User: The target is an AsnC family transcriptional regulator from Marinovum, possibly just one domain: MTTCVFVQLRCKPGTTYKVAEEIVLREIHSELYSTSGDFDLMLKLYIPESEDVGKYINDHLLDIAGIERSRTTLTFKAF

The starting binder is a nanobody: DVQLVESGGGLVQPGGSLRLSCAASESISRFFYTAWYRQGPGEQRELVAVILDNGRISYADSVKGRFTISRDNAKNMVYLLMSNLRPEDTAVYYCNRNGVKPWGQGTQVTVSS

Where do they meet?

Reply: The site spans the target's helical residues Tyr17, Lys18, Ala20, Glu21, Val24 and Leu25, loop residues Glu27 and His29, and strand residues Ser30 to Ser34 and Leu41. Numbering is sequential along each chain, not by an antibody scheme. All structures and binding effects here are computed, not measured.

User: Each trial alters the best design so far, the baseline. Does the binder's Thr34 to Met improve binding?

Reply: No, it is predicted to bind worse. Neither side chain at this CDR1 position makes steady contact with the target, so the contacts don't explain the loss.

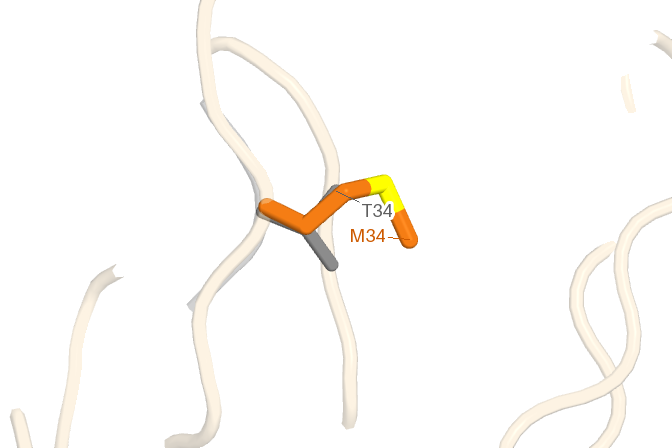
Thr34 to Met, with the old side chain gray and the new orange; target residues, blue in these close-ups, are too distant to appear. Throughout, dashed lines are the polar contacts of just the one model drawn; the discussion ignores those that don't recur across predictions.

User: What is the net effect of the binder's Phe32 to Glu?

Reply: A large predicted loss. This CDR1 ring packs against the target's Tyr17, Ala20, Leu32, Tyr33, Ser34 and Leu41, bridging helix and strands. With glutamate, no reliable bound structure emerges, probably because a charged group suits this largely nonpolar patch poorly.

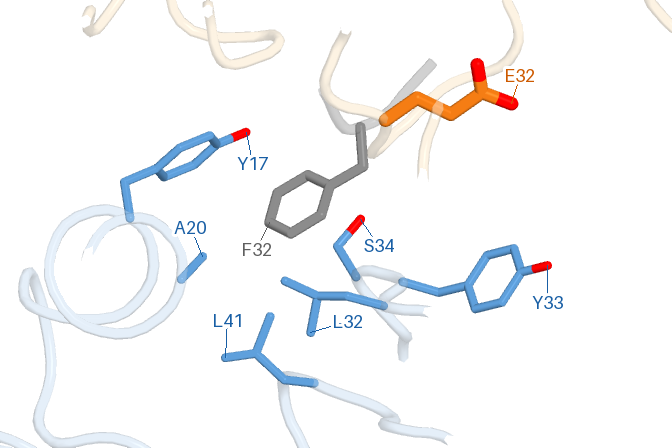
Phe32 to Glu, overlaid on the baseline pose, with target Tyr17, Ala20, Leu32, Tyr33, Ser34 and Leu41.

User: Suppose the binder's Val100 is changed to Ala. What happens?

Reply: Binding is predicted to improve. In CDR3, valine rests against the target's Glu31 and Tyr33, while alanine touches only Glu31. A smaller, unbranched side chain may let the loop settle more comfortably beside the strand. Ala100 joins the baseline.

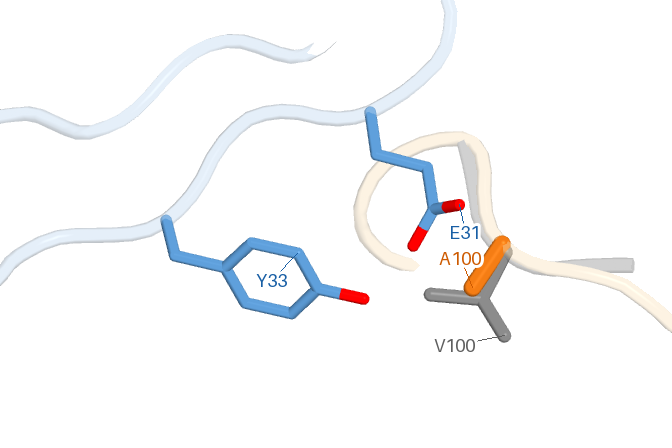
Val100 to Ala, with target Glu31 and Tyr33.

User: What if we go with Leu52 to Asn in the binder?

Reply: Predicted binding gets much weaker. Leucine in CDR2 lies against the target's Tyr17, and the asparagine variant has no dependable pose. A polar amide is probably a poor replacement for hydrocarbon against that ring.

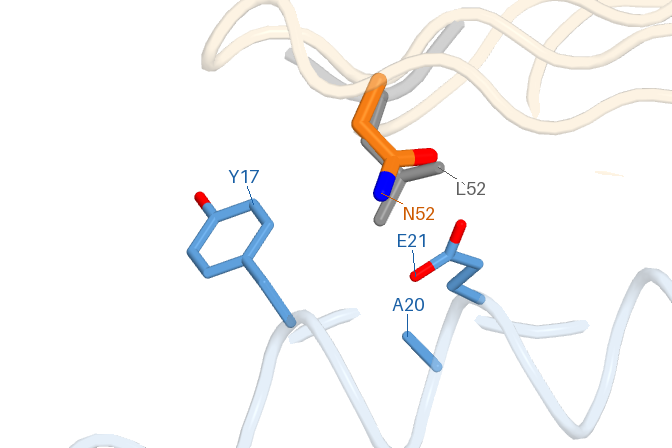
Leu52 to Asn, overlaid on the baseline pose, with target Tyr17, Ala20 and Glu21.

User: In your view, does the binder's Ser58 to Ala make it stick better?

Reply: Yes, it improves predicted binding. This CDR2 serine hydrogen-bonds to the target's Glu21 and packs against Glu21 and Leu25. Alanine gives up the bond but keeps the packing. Perhaps the hydroxyl barely repays the cost of shedding water, and a methyl suits Leu25 better. Ala58 is carried forward alongside Ala100.

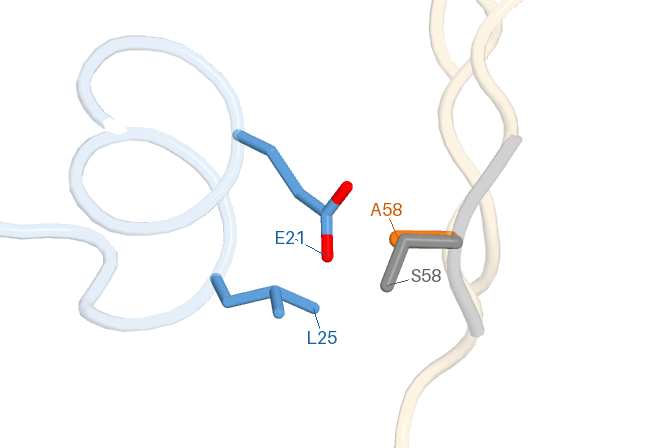
Ser58 to Ala, with target Glu21 and Leu25.

User: Does the binder's Gly99 to Leu help?

Reply: No, it is predicted to bind far worse. This CDR3 glycine only grazes the target's Ser30 and Glu31. Leucine packs against Ser30 and forms a backbone hydrogen bond with it, while the binder's Leu52 gains contact with target Ala20 and Glu21.

However, the binder's Asn98 loses its backbone hydrogen bond to target Leu32 and its contact with target Tyr33, and the binder's own Tyr33 leaves target Leu32. The new contacts apparently cannot make up for that.

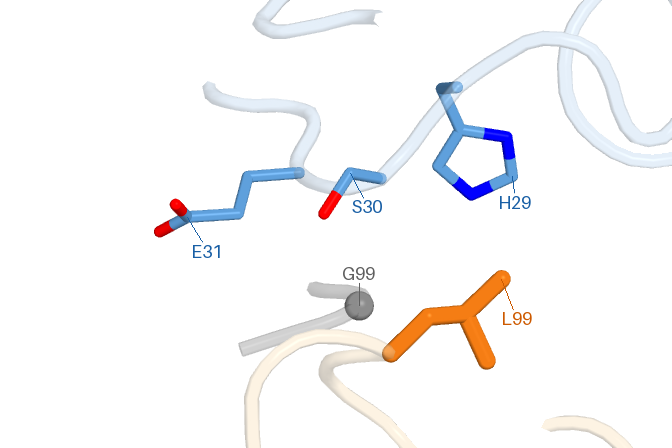
Gly99 to Leu, with target His29, Ser30 and Glu31.

User: What is the net effect of Gly99 to Tyr?

Reply: A large loss in modelled binding. Tyrosine merely brushes the target's Glu27, His29 and Ser30. The binder's Tyr33 gains packing with target His29, but its contact with target Leu32 disappears, as does Asn98's backbone bond to that residue. The binder's Arg56 also stops packing against target Glu21. Bulk here seems to unsettle the surrounding interface.

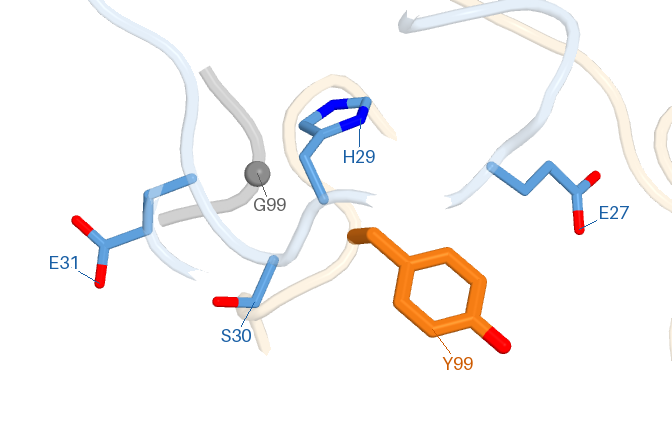
Gly99 to Tyr, with target Glu27, His29, Ser30 and Glu31.

User: Suppose Gly99 becomes Ser instead?

Reply: Binding is expected to weaken sharply. Serine lightly touches the target's Ser30, Glu31 and Tyr33. The binder's Asn98 gains a hydrogen bond to target Leu32's backbone but loses its packing against target Tyr33. Since even a small side chain is costly, the loop may need a backbone shape that glycine adopts most easily.

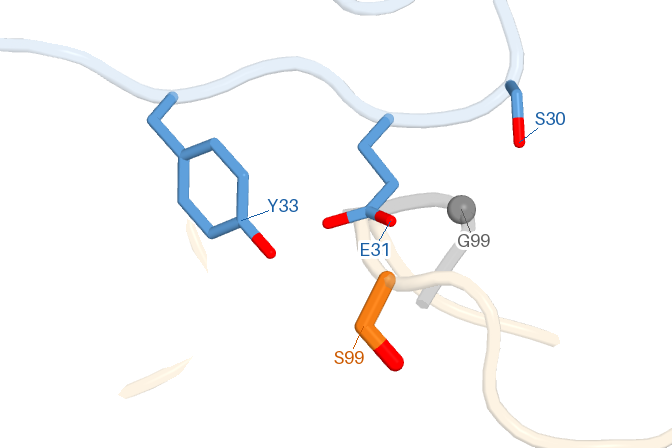
Gly99 to Ser, with target Ser30, Glu31 and Tyr33.

User: What happens with the binder's Tyr33 to Trp?

Reply: Predicted binding falls steeply. This CDR1 tyrosine packs against the target's Val24 and Leu32 and hydrogen-bonds to His29. Tryptophan packs against all three and bonds to Leu32's backbone, but loses the bond to His29. That bond, or tyrosine's slimmer shape, may matter more than extra contact.

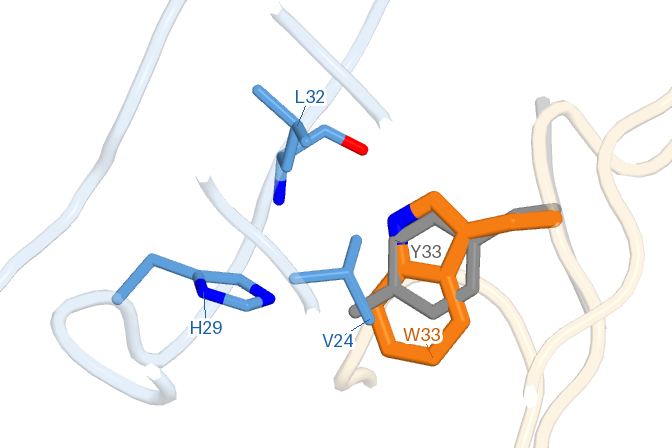
Binder Tyr33 to Trp, with target Val24, His29 and Leu32.

User: Would you expect the binder's Phe32 to Pro to strengthen its hold?

Reply: No, predicted binding is much worse. No convincing complex forms once the ring spanning target Tyr17, Leu32, Leu41 and their neighbours is gone. Proline is nonpolar but short, and it constrains the backbone. Together with the glutamate result, this suggests the patch needs a large hydrophobic side chain.

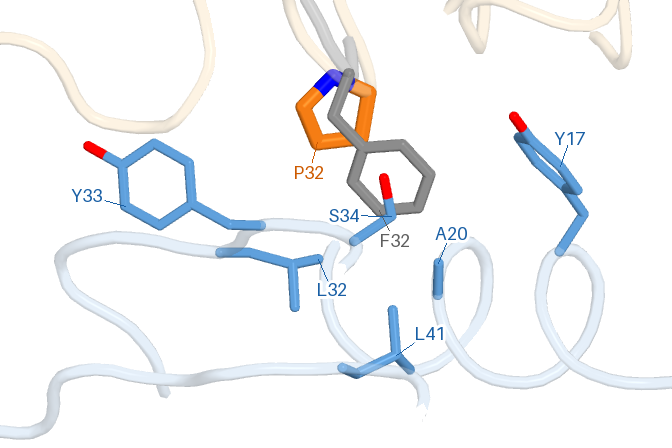
Phe32 to Pro, overlaid on the baseline pose, with target Tyr17, Ala20, Leu32, Tyr33, Ser34 and Leu41.

User: Does the binder's Asn98 to Leu increase binding?

Reply: No, it is predicted to bind far worse. Asparagine in CDR3 pairs backbone to backbone with the target's Leu32 and leans against target Tyr33. The leucine variant has no reliable pose. Leucine could in principle make the same backbone bond, so the asparagine side chain may help hold the loop in position.

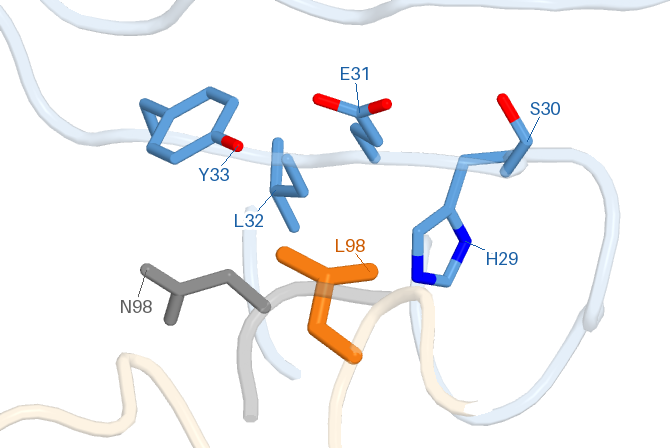
Asn98 to Leu, with target His29, Ser30, Glu31, Leu32 and Tyr33.

User: What is the net effect of the binder's Tyr59 to Ala?

Reply: Essentially none is predicted. Either residue at this CDR2 position only skims the target's Leu25, so the ring seems to contribute little. The baseline keeps tyrosine.

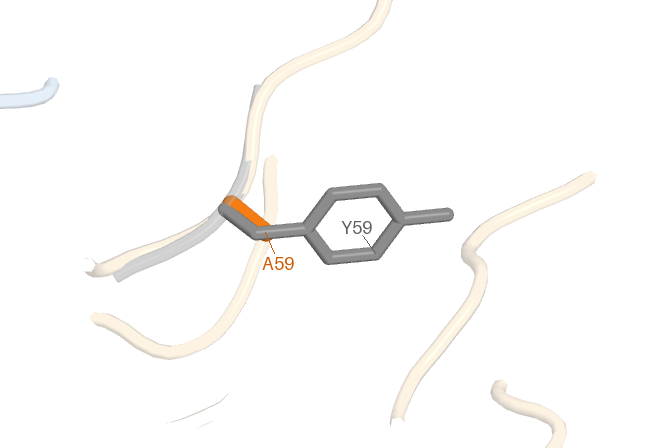
Tyr59 to Ala, with no target residue near enough to draw.

User: Suppose the binder's Asp53 becomes Glu?

Reply: Little change is expected. In CDR2, both acids hydrogen-bond to the target's Tyr17 and pack against it, so the extra length appears tolerated. The binder's Leu52 picks up contact with target Glu21 without evident benefit, and Asp53 stays.

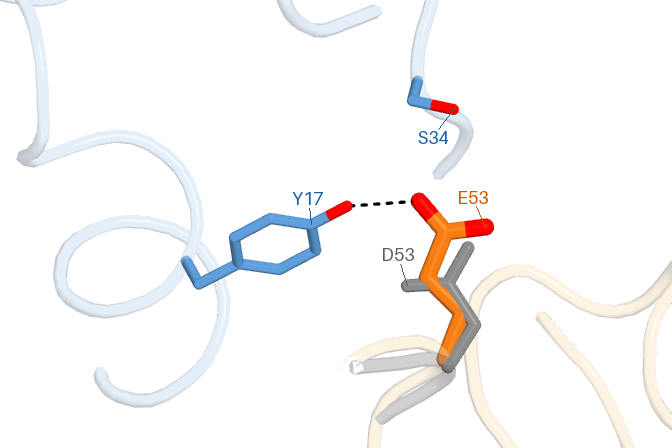
Asp53 to Glu, with target Tyr17 and Ser34.

User: What if we go with Tyr59 to Val in the binder?

Reply: Predicted binding is roughly unchanged. Valine, like tyrosine and alanine, makes only glancing contact with the target's Leu25, consistent with a peripheral position. The substitution is not kept.

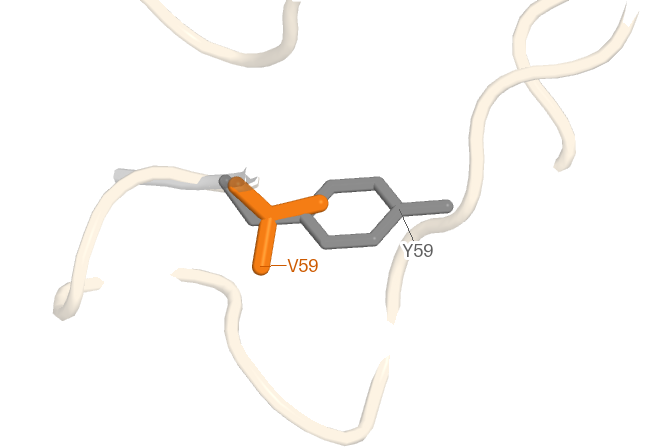
Tyr59 to Val, with no target residue near enough to draw.

User: Do you think the binder's Tyr33 to Lys makes it stick better?

Reply: No, it makes predicted binding much worse. Tyrosine packs against target Val24 and Leu32 and bonds to His29, whereas lysine yields no trustworthy pose. A flexible, charged chain probably cannot reproduce that mix of flat packing and a well-placed hydroxyl.

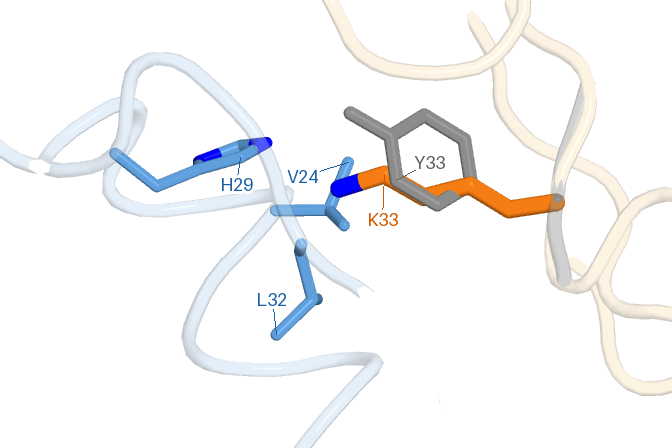
Binder Tyr33 to Lys, overlaid on the baseline pose, with target Val24, His29 and Leu32.

User: Does the binder's Asn54 to Ile improve binding?

Reply: No, it is predicted to bind worse. Both residues at this CDR2 position pack against the target's Tyr17, so the contacts leave the loss unexplained. Branched isoleucine may suit the loop's shape less well.

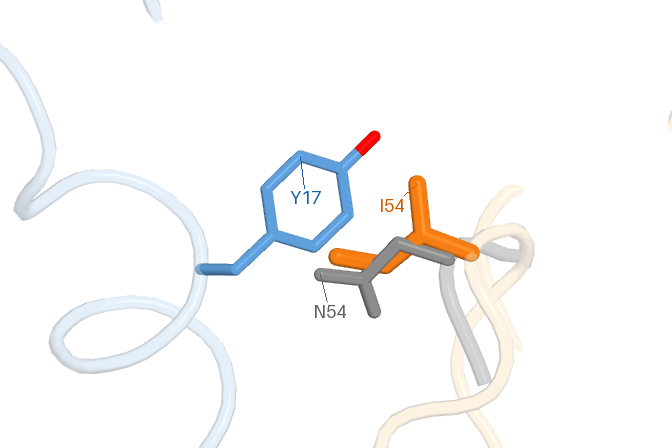
Asn54 to Ile, with target Tyr17.

User: Which design comes out best, and what does this target want?

Reply: The best carries Ser58 to Ala and Val100 to Ala, and is predicted to bind far better than the start, with a confidently modelled interface: DVQLVESGGGLVQPGGSLRLSCAASESISRFFYTAWYRQGPGEQRELVAVILDNGRIAYADSVKGRFTISRDNAKNMVYLLMSNLRPEDTAVYYCNRNGAKPWGQGTQVTVSS

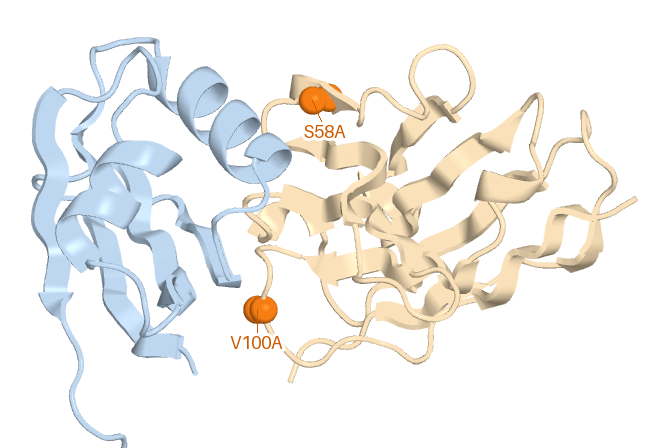
The final complex, with the target pale blue, the binder pale orange and the substituted side chains as orange spheres.

The predictions favor keeping the binder's CDR1 aromatics: Phe32 across the target's helix and strands, and Tyr33 against target Val24, Leu32 and His29. Around target Tyr17, they favor hydrophobic Leu52, either acid at binder position 53, and Asn54. Along the target's strand, they favor the binder's Asn98 and Gly99, which preserve backbone pairing with target Leu32. Small alanines are preferred at binder positions 58 and 100, while 59 is tolerant.

The binder's Arg56 forms a salt bridge with target Glu21, its Val50 contacts target Val24, and its framework Leu47 meets target Val24, Leu25 and Glu27, but none of these is tested by substitution.

The predictions argue against charge in place of the CDR1 aromatics, proline at binder position 32, tryptophan at 33, methionine at 34, a polar amide at 52, bulky hydrophobic replacements at 54 or 98, and adding a side chain at 99.